Mutations in an antibody Fv designed against small ribosomal subunit protein uS15

Target, uS15 from Maridesulfovibrio salexigens: MVMTAEAKAKVIEEYQTKPGDTGSPEVQVALLTARIKYLTDHFKTHKKDFHSRTGLLKMVGQRRNILKYLKSKDVQRYRDLIARLGLRK

Starting Fv: VH: QVQLVQSGAEVKKPGSSVKVSCKASGYAFEFSTMNWVRQAPGQGLEYLGIIVPVTETTNYNEKFKGRVTITADKSTSTAYMELSSLRSEDTAVYYCARLPMGYRRYAQKKDVWGQGTMVTVSS VL: DVVMTQSPLSLPVTLGQPASISCRSSQSLVESEGYTYLYWFQQRPGQSPRRLIYQVSYLVSGVPDRFSGSGSGTDFTLKISRVEAEDVGVYYCMQRQDTLQTFGQGTKLEIK

In silico complex, binder last:
Amino acid sequence: MVMTAEAKAKVIEEYQTKPGDTGSPEVQVALLTARIKYLTDHFKTHKKDFHSRTGLLKMVGQRRNILKYLKSKDVQRYRDLIARLGLRK
Amino acid sequence: QVQLVQSGAEVKKPGSSVKVSCKASGYAFEFSTMNWVRQAPGQGLEYLGIIVPVTETTNYNEKFKGRVTITADKSTSTAYMELSSLRSEDTAVYYCARLPMGYRRYAQKKDVWGQGTMVTVSS
Amino acid sequence: DVVMTQSPLSLPVTLGQPASISCRSSQSLVESEGYTYLYWFQQRPGQSPRRLIYQVSYLVSGVPDRFSGSGSGTDFTLKISRVEAEDVGVYYCMQRQDTLQTFGQGTKLEIK
């Protein structure tokens, strides 16, 4: 699913770690979480969309890897991020 | 301008349920946590629970587990708190609030509260 | 459950004088990496509550610097260096250790 520029900007504003931040782990994970949720809901009503299923699995893997990286660099930022997004520890 | 506007006052009988709405505007509702807090007349604040709308993750005060349900509708930017099996002790003002908790730069932002919803439970 | 106990419950203060409110938790609130999720809220008469202090000692944006917080472990303090008329209201501490959040009973600050 393609996020609108407006939706993406709202996520960036909410999760940026400093002004101008568009690429931090926080922003990347938040954007991925939004996309993952959209695709998960999409499958509830469009069960035959096999192309979107591959994309979902790829994004879940990407989010996992970014979270692993963040945890290794700053465990408190990791804990705060998963709490803000409601993700499993 | 960030706003939280709650539904109007309710009068309920014991044993019934109440569902209070909280409509958000001026910020990224889906990606911010939404908290529910109540205050009985002349009493202190009591935390009910939280929802993260983007993941629909909830966490409830153990005192209210089994009776409280918090939901969010992203399409209308509206959160809901439903409390069942009402008793006279549930008479209170119910607040929704966006409380920026967590990482330091985020946590220093101002919180935003709804105006409160009076729920009166009487026979 | 973490129980938060405030004292005093009623605090009459003369304008311009300092005020101090104590908050004690039933168990330590110390988190790893030096973070302690202890917050202070203010509720002015007839208004919704608002957060004043996050993580023990840091001011929320727009809160006057006459407010300060301190403490560690189980004992925490909110101080107002010079009470003004607008400070009348009820003050609550709150903890967010783990997934359960709880408030203290509140301290009603009044002008003598």

The site was largely helical. Heavy-chain CDR-H1 lay against target K10, V11, E14, Y15 and A34, and CDR-H2 against T33, K37 and R84–G86. CDR-H3 reached E14, R77, D80 and R84, while light-chain CDR-L1 met Q76 and D80. All structures and binding effects here were predicted, not measured. Numbering is sequential along each chain, and residues without a chain label belong to the target.

1. Heavy-chain V54I and E56D replaced a valine resting on T33 and a glutamate paired with K37. Predicted binding was flat against the baseline, the starting design. The larger isoleucine reached T33, A34 and K37, but the shorter aspartate lost the salt bridge, so the effects may have cancelled. Neither was kept.

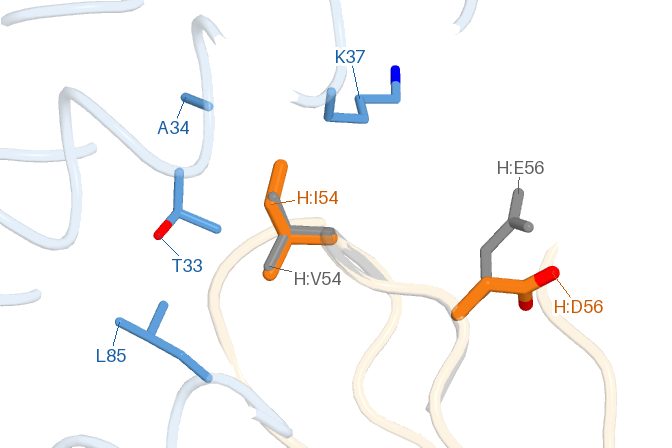
Heavy-chain V54I and E56D near target T33, A34, K37 and L85, with old side chains gray, new ones orange and target residues blue. Each close-up shows one of several predicted models, with close polar atoms joined by dashes; some don't hold up in repeat predictions, and the text doesn't count them.

2. Heavy-chain Y103R and light-chain E31D replaced a tyrosine lying against R77 and a glutamate grazing R79. Their computed effect was to leave binding about as it was. The arginine formed a salt bridge with D74 and the aspartate with R79, but exposed ion pairs may barely repay the cost of shedding water. The baseline stood.

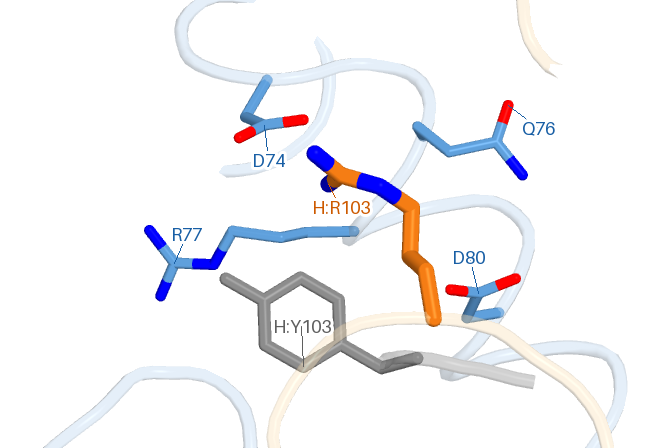
Heavy-chain Y103R near target D74, Q76, R77 and D80.

3. Heavy-chain V52K and Y103W altered the contacts with R84–G86 and R77, respectively. This mutant was predicted to bind more loosely and was dropped. The tryptophan touched T17 and D80, while the lysine kept L85 and G86 but lost R84. A positive charge beside that arginine was plausibly unfavorable, although neither mutation was isolated.

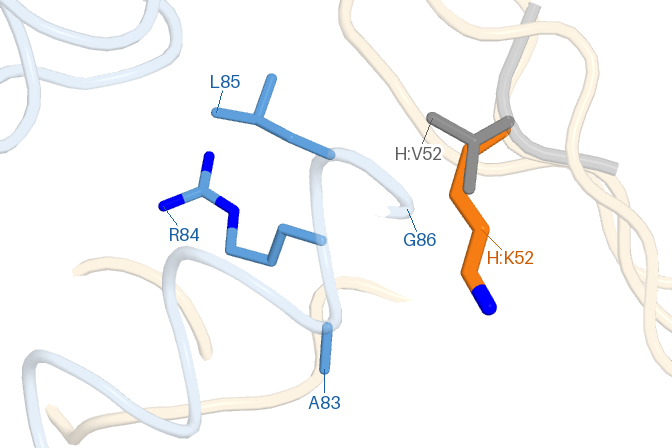
Heavy-chain V52K near target A83, R84, L85 and G86.

4. Heavy-chain F31Y and V54I changed a ring seated on V11 and A34 and the valine on T33. If tested, the mutant would be expected to come out level with the baseline, which was retained. Tyrosine reproduced the phenylalanine's contacts, suggesting its hydroxyl added little. Isoleucine met K37, which lost its salt bridge to heavy-chain E56.

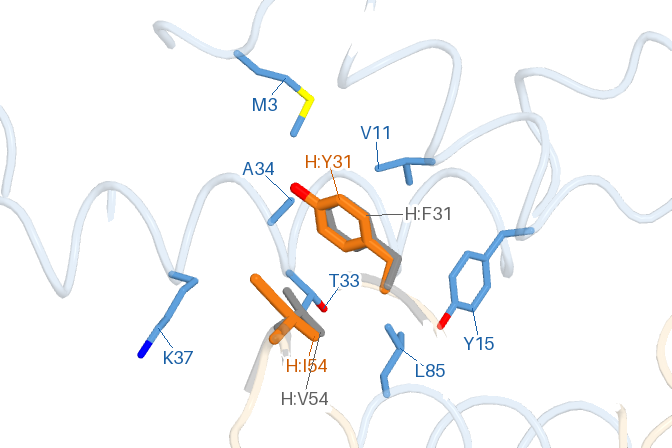
Heavy-chain F31Y and V54I near target V11, Y15, T33, A34 and K37.

5. Heavy-chain V54I and E56D, at the T33 and K37 contacts, were combined with light-chain Y58N, where the tyrosine had no stable partner. Bearing these mutations, the Fv bound with essentially unchanged predicted strength. Isoleucine again spanned T33, A34 and K37, and this time aspartate held the salt bridge, so the extra packing seemed worth little. None was kept.

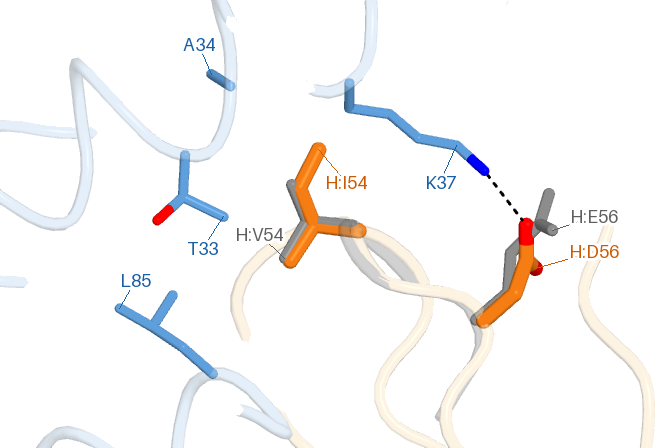
Heavy-chain V54I and E56D near target T33, A34, K37 and L85.

6. Heavy-chain V54I and K109R replaced the valine on T33 and a CDR-H3 lysine that only brushed E13 and E14. The mutant gained slightly in predicted affinity and became the baseline. Isoleucine added contact with K37, and arginine hydrogen-bonded to the E14 backbone despite nearing the positive R84. Since earlier mutants with this isoleucine were neutral, the arginine was the likelier contributor.

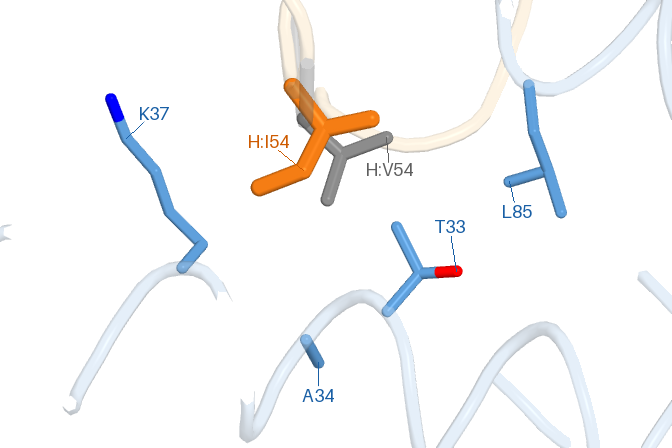
Heavy-chain V54I near target T33, A34, K37 and L85.

7. Heavy-chain T57Y and Y103R replaced a threonine hydrogen-bonded to the G86 backbone and a tyrosine now contacting Q76 and D80. Predicted binding was slightly up, and both were carried forward. The new ring lay on G86, and arginine paired with D74. Glycine leaves its backbone open to a flat ring, which may explain the gain, given that the arginine had brought none in mutant 2.

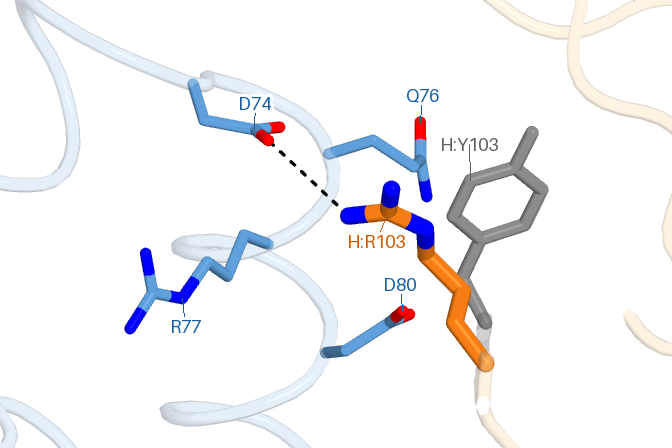
Heavy-chain Y103R near target D74, Q76, R77 and D80.

8. Heavy-chain I54D and R103H and light-chain Y37S replaced residues that, respectively, touched K37, paired with D74, and hydrogen-bonded to Q76 and D80. Together they slightly reduced modelled binding and were discarded. Aspartate stayed against K37, histidine met R77 without pairing with D74, and the short serine lost contact. The missing polar interactions probably accounted for the decline.

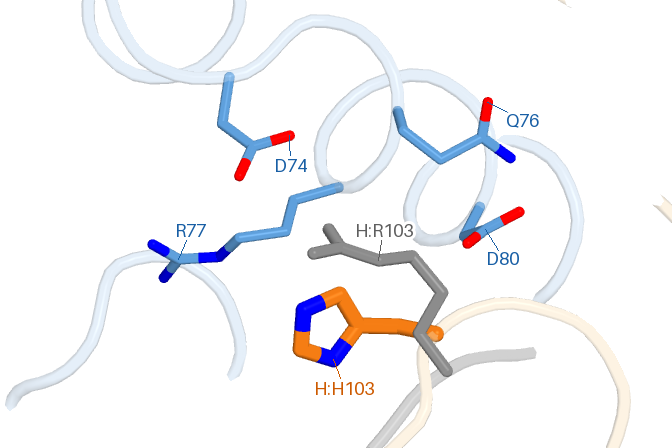
Heavy-chain R103H near target D74, Q76, R77 and D80.

9. Heavy-chain V52F and R98N changed the valine on R84–G86 and an arginine paired with E14. This mutant was predicted to bind far more loosely, and the baseline stood. No reliable pose emerged, so new contacts could not be assigned. Crowding by the ring, loss of the salt bridge, or both could have been responsible.

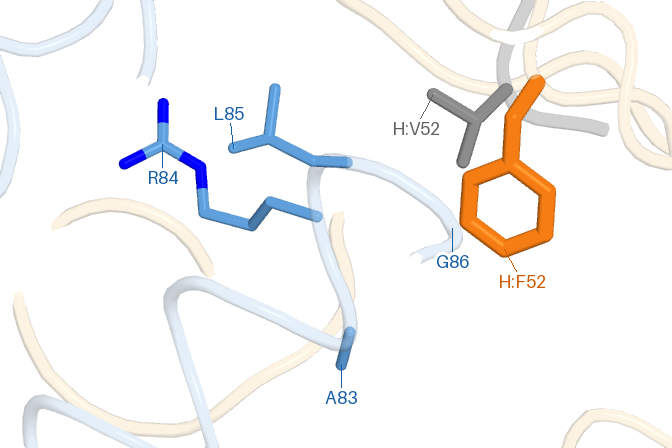
Heavy-chain V52F near target A83, R84, L85 and G86.

10. Heavy-chain A28S and R104K accompanied light-chain E33Y. The alanine had touched K10, the arginine had no stable partner, and the glutamate skimmed V75 and Q76. If tested, the mutant would be expected to come out ahead, and it became the baseline. Serine made only marginal contact and lysine none that persisted, whereas tyrosine settled against V75, Q76 and R79. An aromatic ring covering their nonpolar portions was the likeliest source of the gain.

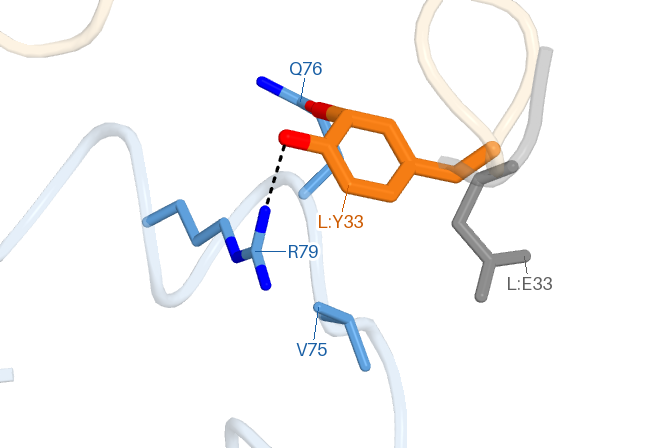
Light-chain E33Y near target V75, Q76 and R79.

11. Heavy-chain E56D shortened the partner of K37, while light-chain Y58N and Q97V changed residues without lasting target contact. With these mutations, the Fv was predicted to bind less strongly, and none was kept. The salt bridge survived, and the contacts did not explain the loss. The first two had been tolerated in mutant 5, hinting that light-chain Q97 supported CDR-L3 indirectly.

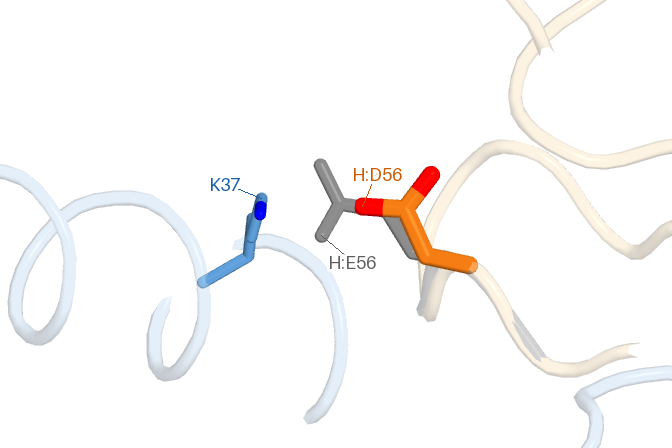
Heavy-chain E56D near target K37.

12. Heavy-chain V52L, E56W and Y57H altered the CDR-H2 contacts with R84–G86, K37 and G86, respectively. The mutant lost a great deal of predicted affinity and was dropped. It could not be placed reliably on the target. As in mutants 3 and 9, a larger residue replacing heavy-chain V52 may have fitted poorly, but an acid and a tyrosine were also removed.

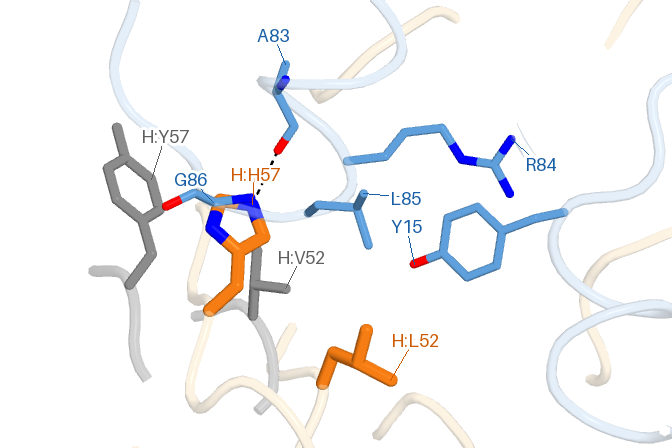
Heavy-chain Y57H and V52L near target Y15 and A83–G86.

13. Heavy-chain E56D and R103Y changed the salt-bridge partners of K37 and D74. Computed binding was flat against the baseline, which remained. Aspartate still paired with K37, while tyrosine gave up D74 and hydrogen-bonded to R77. That bond, with relief of the repulsion from R77, may have offset the lost ion pair.

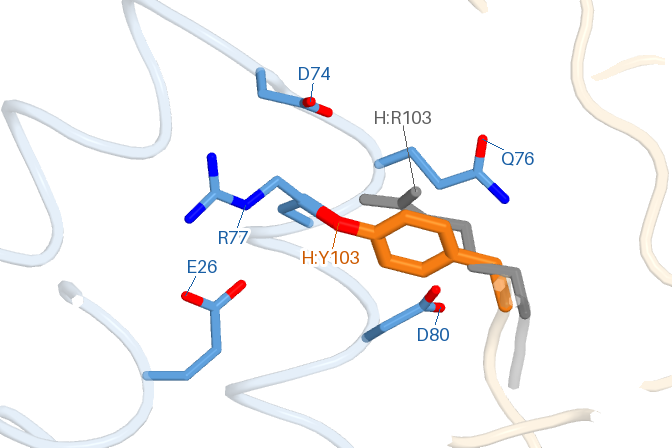
Heavy-chain R103Y near target E26, D74, Q76, R77 and D80.

14. Heavy-chain R103Y and light-chain Y33D replaced the arginine paired with D74 and the ring covering V75, Q76 and R79. Their predicted effect was to reduce binding, and neither was kept. The new tyrosine contacted Q76 and D80, while aspartate paired with R79 but left V75 and Q76. Because the heavy-chain reversion was tolerated in mutant 13, lost light-chain packing was the probable cause.

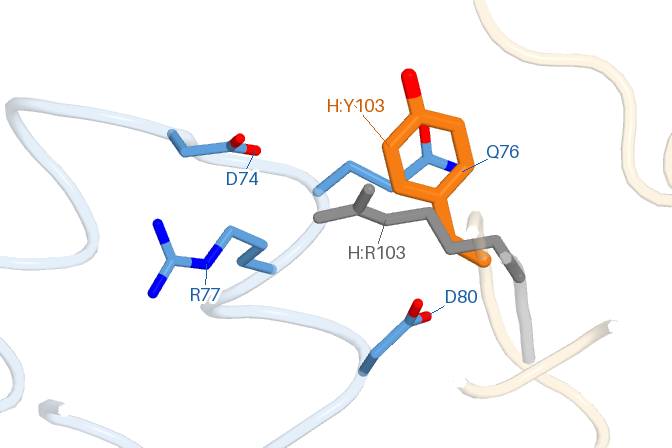
Heavy-chain R103Y near target D74, Q76, R77 and D80.

15. Heavy-chain S32K and T55D replaced small hydroxyl residues hydrogen-bonded to E14 and the L85 backbone, respectively. This mutant was modelled as binding far more loosely and was discarded. Its pose was too uncertain to interpret. Lysine may have been too long for the space, and aspartate would ordinarily be unable to donate a hydrogen bond to a backbone carbonyl.

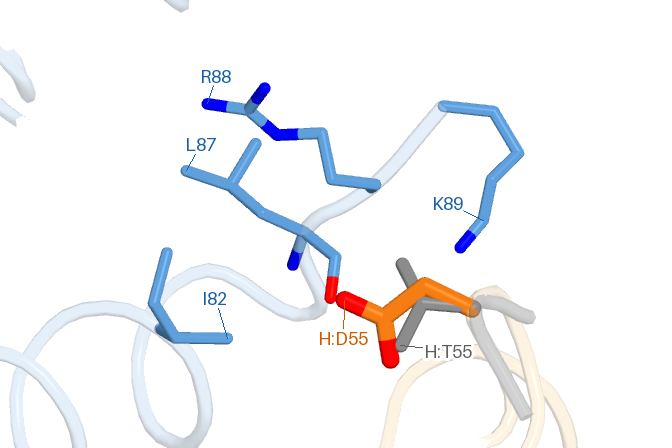
Heavy-chain T55D near target I82, L87, R88 and K89, with the old binder overlaid on the new pose.

16. Light-chain Q97I and D98G replaced a glutamine with no stable target partner and an aspartate paired with K89. If tested, the mutant would be expected to fall behind the baseline, which was retained. Neither new residue engaged the target, and light-chain T99 lost contact with A83. The missing salt bridge was a likely cause, although replacing the glutamine had also accompanied a loss in mutant 11.

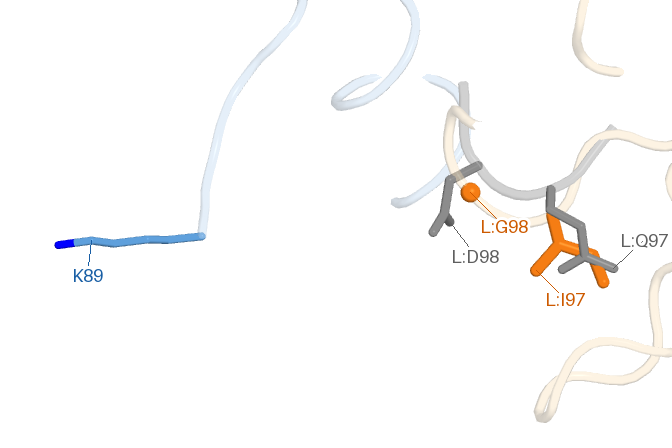
Light-chain D98G and Q97I near target K89.

The best design was mutant 10, predicted to bind far better than the start. It carried heavy-chain A28S, V54I, T57Y, Y103R, R104K and K109R, and light-chain E33Y.

Final Fv: VH: QVQLVQSGAEVKKPGSSVKVSCKASGYSFEFSTMNWVRQAPGQGLEYLGIIVPITEYTNYNEKFKGRVTITADKSTSTAYMELSSLRSEDTAVYYCARLPMGRKRYAQRKDVWGQGTMVTVSS VL: DVVMTQSPLSLPVTLGQPASISCRSSQSLVESYGYTYLYWFQQRPGQSPRRLIYQVSYLVSGVPDRFSGSGSGTDFTLKISRVEAEDVGVYYCMQRQDTLQTFGQGTKLEIK

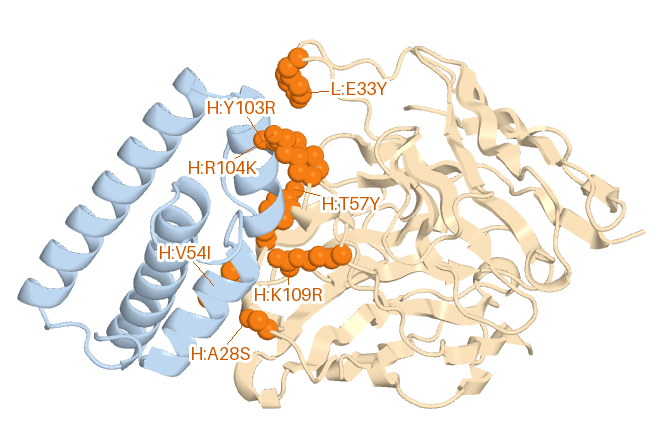
The final complex, with the target pale blue, the binder pale orange and side chains differing from the start as orange spheres.

Overall, the predictions favored aromatic packing and a compact CDR-H2, although mutations always came in groups and individual roles remained inferences. Rings suited light-chain position 33 against V75, Q76 and R79, heavy-chain 57 over G86, and heavy-chain 31 on V11 and A34. Light-chain Y37 supplied hydrogen bonds to Q76 and D80. The favored designs kept a small hydrophobic residue at heavy-chain 52 against R84–G86, and small hydroxyl residues at heavy-chain 32 and 55 for E14 and the L85 backbone.

Among charged residues, the predictions favored arginine at heavy-chain 109 beside E14 and aspartate at light-chain 98 beside K89. Heavy-chain 56 appeared to accept either acid opposite K37, and heavy-chain 103 either arginine or tyrosine. They disfavored mutants that enlarged heavy-chain V52, put charges at heavy-chain 32 and 55, replaced light-chain Q97 with a branched hydrophobic residue, or traded the packing of light-chain Y33 for a salt bridge.